Student: How does a small binder hold a long helical surface where greasy leucines and isoleucines lie among charged side chains? The target is the flagellar protein FlgN from an Ignavibacteria bacterium.

Target: MEIKELTASLVNQKNNLTSLLNAALQKQKALVNFDYAGLEDSITREEKAIAFITEGEKGRIKILSELYSRYSISNRTFKLSEFLENTRGLLDAKSQKQIAVTEKELKELITRVSMVNQQNKFLIENSRAFIKETVSRILNARRSLLDKKV

Starting minibinder: MLEEALRALRSGRITDREELKSLARYIYDKWRKLVIRAYYTGVDEVLVSFMNFLDLDPPDNLVSDVFKNKKEFEEEDEEFDEFIDD

Predicted structure:
């Protein structure tokens, strides 16, 4: 297992996280605009991105495990920062720099997804309350009119 | 779909009580299904897993919040079902 495979796996997961972020932003736009057709589409895109991320994580864990064995590293936490620390001086400078840059990019992406996800949860609760109130108000008004006879 | 049904309900064109109940039921069931899907897509699990990999602290109560909301939906569904059928 070569270090280039880890770099490729991390870049793949960066692309998958970018897809997730874009789906989450589309979801947010749909929630703000009460676009329920757009919301349905964004949910499907979010679910698809999650499936790709989940599969990519299985591959990443396998690659890291094999690299730990290659470099005789006994740490089993599978944290990227620990891998970089434990391989300092063992990897060529270009490979170490590429992984470190990708780590920074992954941290930025996951932080953005987390923020948008929290905002979307709040917006979903608002949409939930809004629909119930709207249906209740309309039904109460319409039932009152239908029960009143001239 | 859902937007169109809401417009139809608001329009005042439906004067039959059973048609109003059917449209309200359709809107509520469709909305409930969509909200559950929107909330439970699996993003929380991905966030926790990836943050652990990157040595970041996950947001508070990701999994716990998901379970709490599901229970609330179940209780509210019963009350609102009865309201619509009235």
């Amino acid at each position: 297992m070569e270090i280039k495979e880890l770099t490729a796996s991390l870049v793949n997961q960066k692309n998958n996280l970018t897809s997730l972020l874009n789906a989450a932003l589309q979801k947010q736009k749909a929630l703000v605009n009460f676009d329920y057709a757009g919301l349905e589409d964004s949910i499907t895109r979010e679910e698809k991105a999650i499936a790709f991320i989940t599969e990519g994580e299985k591959g990443r864990i396998k690659i890291l495990s094999e690299l730990y064995s290659r470099y005789s590293i006994s740490n089993r936490t599978f944290k990227l920062s620990e891998f970089l620390e434990n391989t300092r001086g063992l990897l060529d400078a270009k490979s170490q720099k590429q992984i470190a840059v990708t780590e920074k990019e992954l941290k930025e992406l996951i932080t953005r997804v987390s923020m948008v996800n929290q905002q979307n949860k709040f917006l979903i609760e608002n949409s939930r309350a809004f629909i119930k109130e709207t249906v209740s108000r309309i039904l109460n008004a319409r039932r009152s009119l239908l029960d009143k006879k001239v | 779909m859902l937007e169109e049904a809401l417009r139809a309900l608001r329009s005042g064109r439906i004067t039959d009580r059973e048609e109003l109940k059917s449209l309200a039921r359709y809107i509520y069931d469709k909305w409930r299904k969509l909200v559950i899907r929107a909330y439970y897509t699996g993003v929380d699990e991905v966030l926790v897993s990836f943050m652990n990999f990157l040595d970041l602290d996950p947001p508070d109560n990701l999994v716990s919040d998901v379970f709490k909301n599901k229970k609330e939906f179940e209780e509210e569904d019963e009350e609102f079902d009865e309201f619509i059928d009235d």

Tutor: It has to cover nonpolar patches while leaving charges with partners or water. Every structure and outcome here is computed, not measured.

Student: The first trial makes binder changes R37→I, L47→M, N52→Q and L56→G. On the target, R37 pairs with E47, L47 touches I110 and V113, N52's backbone bonds to K79, and L56 meets K107.

Tutor: Predicted affinity holds level, so the start remains the working design. M47 reaches the target's L17 and L20, while the salt bridge and backbone bond disappear. Gains may offset losses.

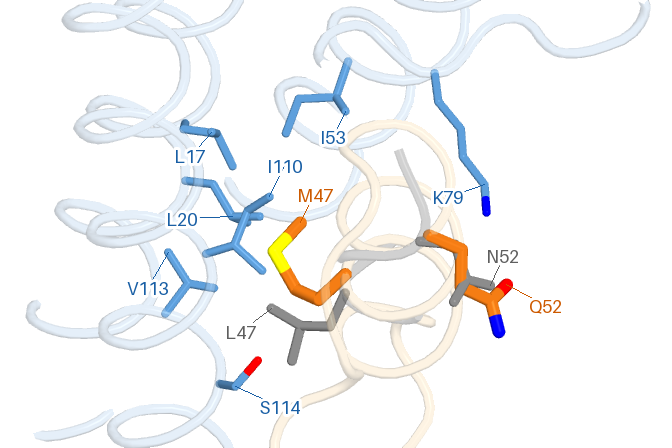
L47→M and N52→Q near target L17, L20, K79 and I110, with old side chains gray, new ones orange and target residues blue. The close-ups each come from a single predicted structure, whose polar contacts are dashed; the text counts only contacts that most of the models share.

Student: Next come L9→N, W31→M, L56→F and F80→G. The old residues touch target I138, I131, K107 and K132/V135, respectively.

Tutor: Again, predicted affinity hardly moves. G80 loses target V135, but M31 adds target Y36 and F130, and binder Y28 reaches V135, perhaps compensating.

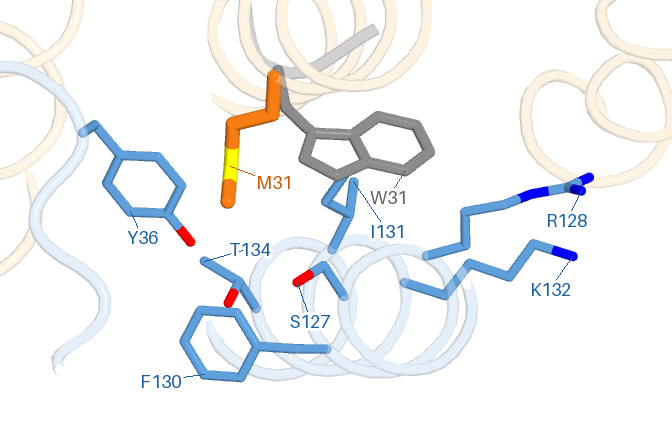
W31→M near target Y36, F130 and I131.

Student: What about L56→V alone, in the loop against target K107?

Tutor: No real shift in predicted affinity. Valine still touches K107, and the position seems undemanding about size.

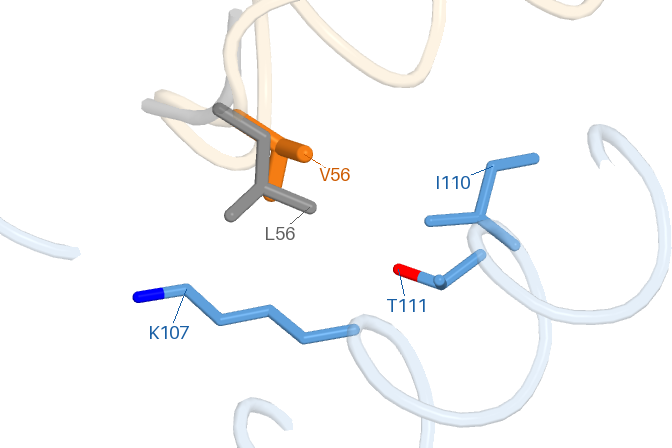
L56→V near target K107 and I110.

Student: And T41→S? This loop threonine hydrogen-bonds to target E46 and rests against E47.

Tutor: Predicted affinity is steady. Serine keeps the bond and loses the E47 contact, suggesting that threonine's methyl adds little.

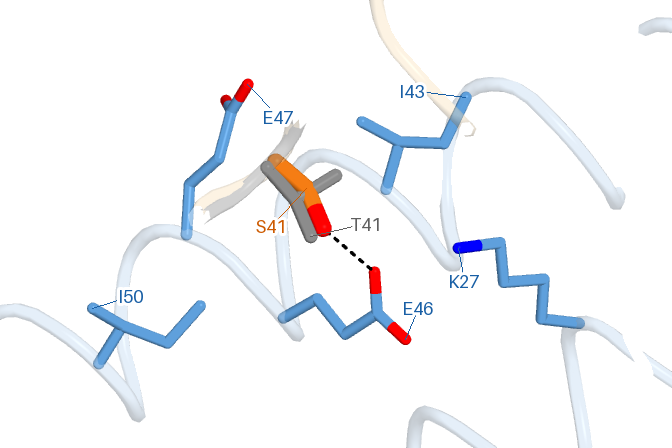
T41→S near target E46 and E47.

Student: Now R37→F, A38→Q, P59→Y and E72→L. R37 pairs with target E47, A38 touches target I43 and K27, P59 grazes the target, and E72 has no lasting contact.

Tutor: Predicted affinity falls. Q38 reaches target I124, while binder Y39 loses I124 and K121. The salt bridge goes too, though that was tolerated earlier. Glutamine may crowd Y39, but no change is isolated.

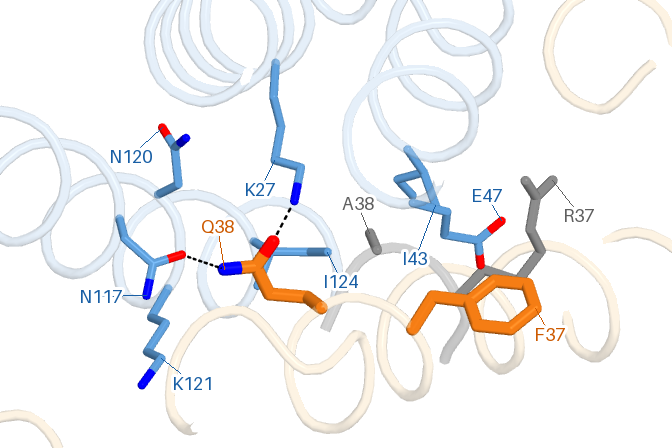
A38→Q and R37→F near target K27, I43, E47 and I124.

Student: What does I36→T do? That isoleucine, in the binder's second helix, has no steady target contact.

Tutor: Predicted affinity rises, and this becomes the working design. T36 hydrogen-bonds to target R128. The likely benefit is a hydroxyl that accepts a bond from arginine, which isoleucine cannot do.

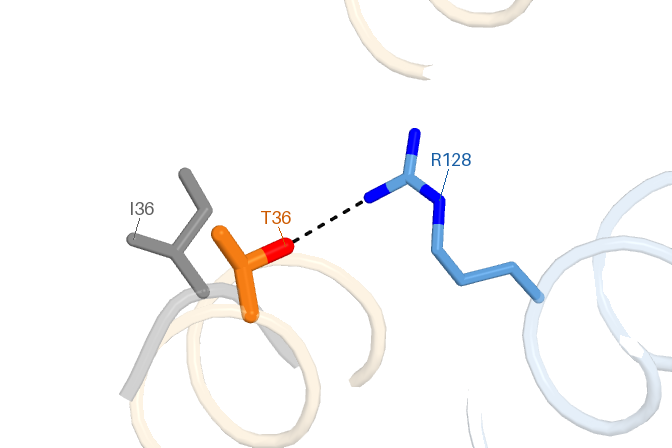
I36→T beside target R128.

Student: On that background, take R17→P, K21→R, W31→H and F73→W. On the target, R17 engages L146 and D147, W31 touches Y36 and I131 and bonds to S127, and F73 meets E125 and R128. K21 has no stable partner.

Tutor: Predicted affinity rises again, and all four carry forward. P17 lies against target R142 and L146, with a backbone bond to R142. H31 keeps the S127 bond and adds target R128, W73 reaches target I124, and R21 only brushes target L139. Rings flanking R128 may suit its flat, charged group, but the credit belongs to the set.

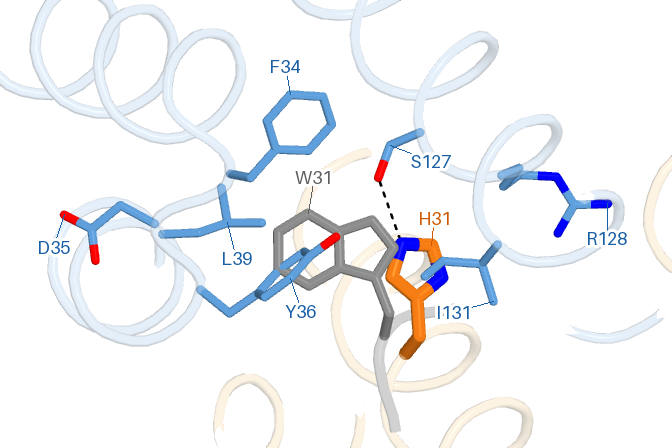
W31→H near target Y36, S127, R128 and I131.

Student: Then R32→V, L34→F, L54→F and W73→F? On the target, R32 grazes R128, L34 touches Y36, L39 and E40, L54 meets L106 and K107, and W73 covers I124 and R128.

Tutor: Here predicted affinity falls. F54 adds target L80, E103 and I110, but F73 loses I124, and the binder's first helix loses contacts with target Y36. Extra bulk may shift the fit, though the cause is unresolved.

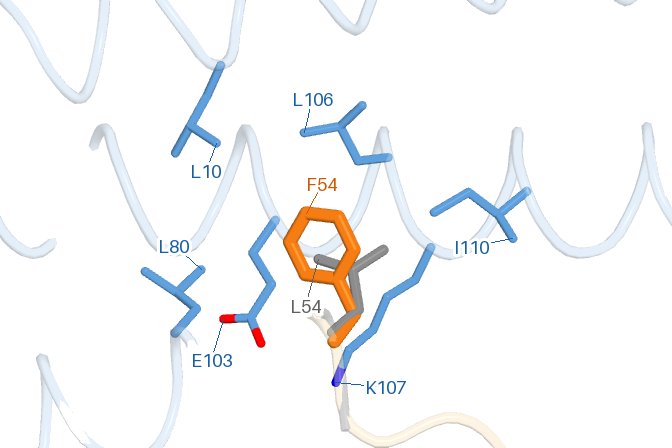
L54→F near target L80, E103, L106, K107 and I110.

Student: How about V35→Y alone? The valine sits against target I124 and R128.

Tutor: It makes predicted affinity fall. Tyrosine reaches target L39 and S127 but leaves R128, and binder E3 loses its bond to target Y36. The ring is probably too large for this space.

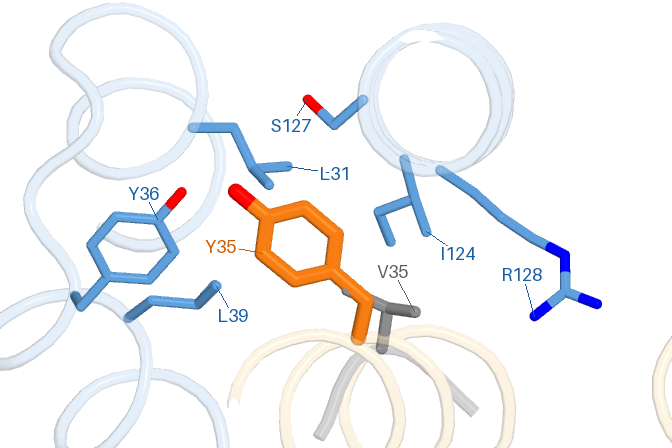
V35→Y near target L39, I124, S127 and R128.

Student: Consider L2→Y, R21→Q, N61→K and F80→Y. On the target, L2 touches Y36, R21 skims L139, N61 bonds to Q118, and F80 covers K132 and V135.

Tutor: Predicted affinity falls, although Y80 keeps those contacts and adds hydrogen bonds to target K132 and S136. K61 loses Q118, and binder E76 loses its salt bridge to K132. The new bonds may not repay these losses.

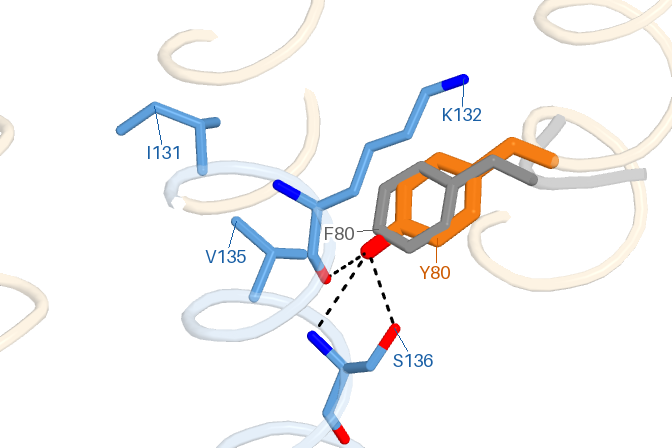
F80→Y near target K132, V135 and S136.

Student: What of F53→D? This third-helix ring touches target L10, R60, K79 and L80, with a backbone bond to L80.

Tutor: Predicted affinity stays about the same, so the working design stands. Aspartate gives up the packing and forms a salt bridge with target R60, despite lying near target E57. Charge pairing plausibly substitutes for burial.

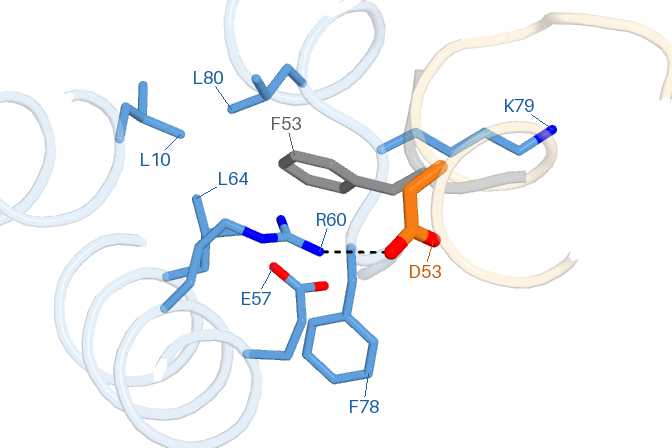
F53→D near target L10, E57, R60 and L80.

Student: And V43→I, where the valine meets target E46 and N117?

Tutor: The change leaves predicted affinity level. Isoleucine keeps both and adds target L20, so there seems to be room but little reward.

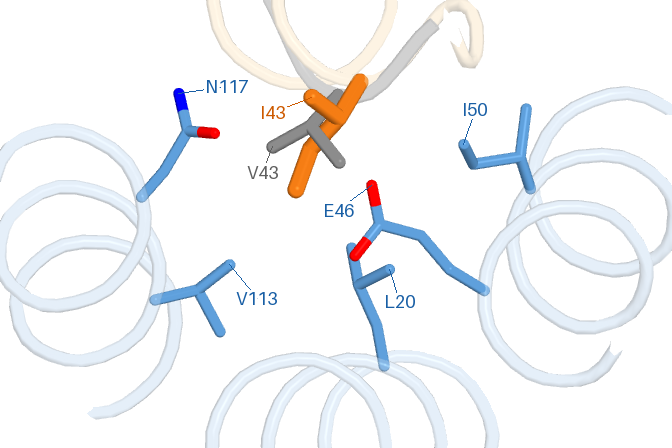
V43→I near target L20, E46 and N117.

Student: Suppose F80→L alone, at the fourth-helix site against target K132 and V135.

Tutor: Predicted affinity falls. Leucine keeps K132 but loses V135, so the ring's reach probably helps this design. Glycine was tolerated earlier, but with other changes and with binder Y28 covering V135.

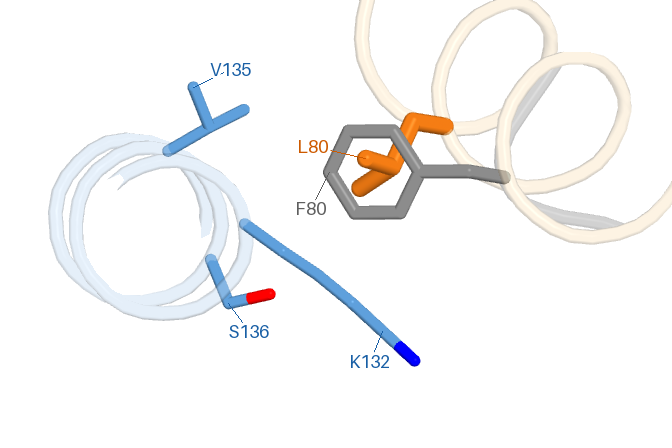
F80→L near target K132 and V135.

Student: Next are P17→E, R37→N, V43→L and N52→E. On the target, P17 touches R142 and L146, R37 pairs with E47, V43 meets E46 and N117, and N52 bonds to K79.

Tutor: There is little difference in predicted affinity. The new residues at 17, 37 and 52 make only glancing contact. Binder L43 reaches target L20 and V113, and binder T15 takes over the backbone bond to R142, possibly compensating.

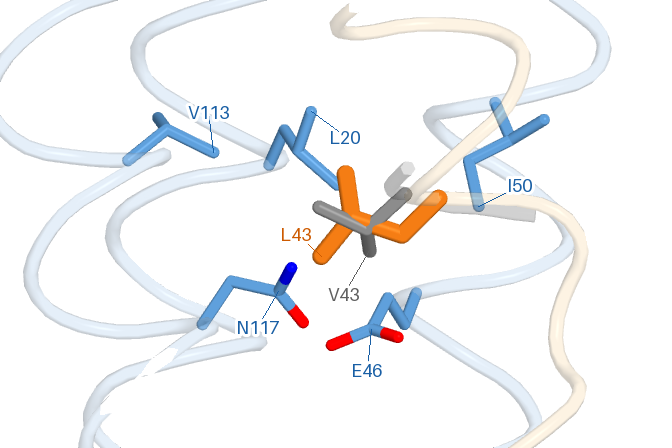
V43→L near target L20, V113 and N117.

Student: What about D57→E, at a loop position with no regular target contact?

Tutor: Predicted affinity is essentially unchanged. Glutamate finds no partner either, and presumably just presents the same charge to water.

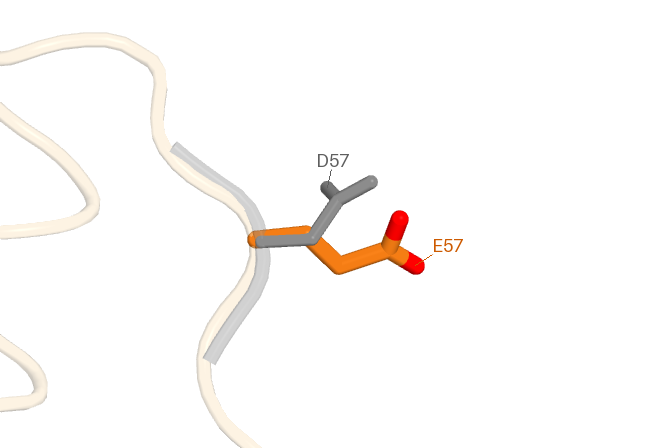
D57→E, with no target residue close enough to draw.

Student: Now R10→L, P17→V, H31→V and V43→D. On the target, R10 touches T134 and I138, P17 meets R142 and L146, H31 bonds to S127, and V43 lies against E46 and N117.

Tutor: Predicted affinity falls sharply, and no reliable bound arrangement emerges, so new contacts cannot be read. Aspartate could be repelled by target E46, and valine cannot make histidine's side-chain bond. Neither can be singled out.

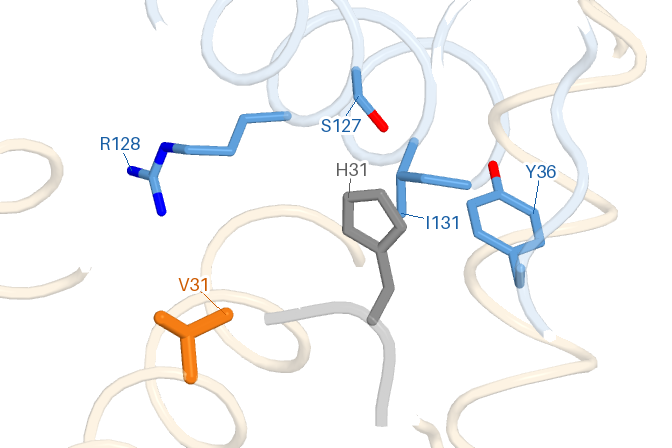
H31→V, with the variant laid onto the earlier design's pose, near target Y36, S127, R128 and I131.

Student: Which design comes out best?

Tutor: The one carrying I36→T, R17→P, K21→R, W31→H and F73→W. Its predicted affinity is far above the start's, and its interface is modelled with confidence.

Final design: MLEEALRALRSGRITDPEELRSLARYIYDKHRKLVTRAYYTGVDEVLVSFMNFLDLDPPDNLVSDVFKNKKEWEEEDEEFDEFIDD

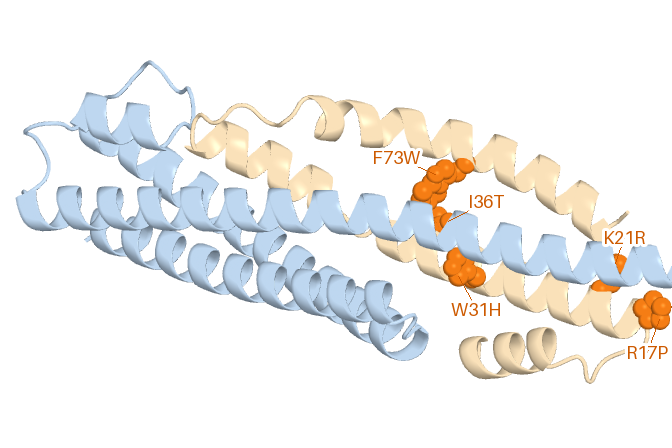
The final complex, with the target pale blue, the binder pale orange and side chains that differ from the start as orange spheres.

Student: So what does this target want?

Tutor: The predictions favor nonpolar coverage edged with polar partners. Binder L47 and F50 cover the patch around target I110, and binder D44 pairs with target K121, though F50 and D44 are never varied. Around target I124 and R128, the predictions favor compact valine at binder position 35 and, as part of a set, H31 and W73. Threonine beats isoleucine at 36, although its bond to R128 is not evident in the final model. Phenylalanine beats leucine at 80, against target V135.

Binder position 43 accepts valine, isoleucine or leucine, 41 works with either small hydroxyl side chain, and 53 takes a ring or an acid facing target R60. Loop positions 56 and 57 look permissive. The predictions argue against a bulky ring at 35 and, less certainly, an acid at 43 beside target E46. Extra contacts alone do not reliably raise predicted affinity.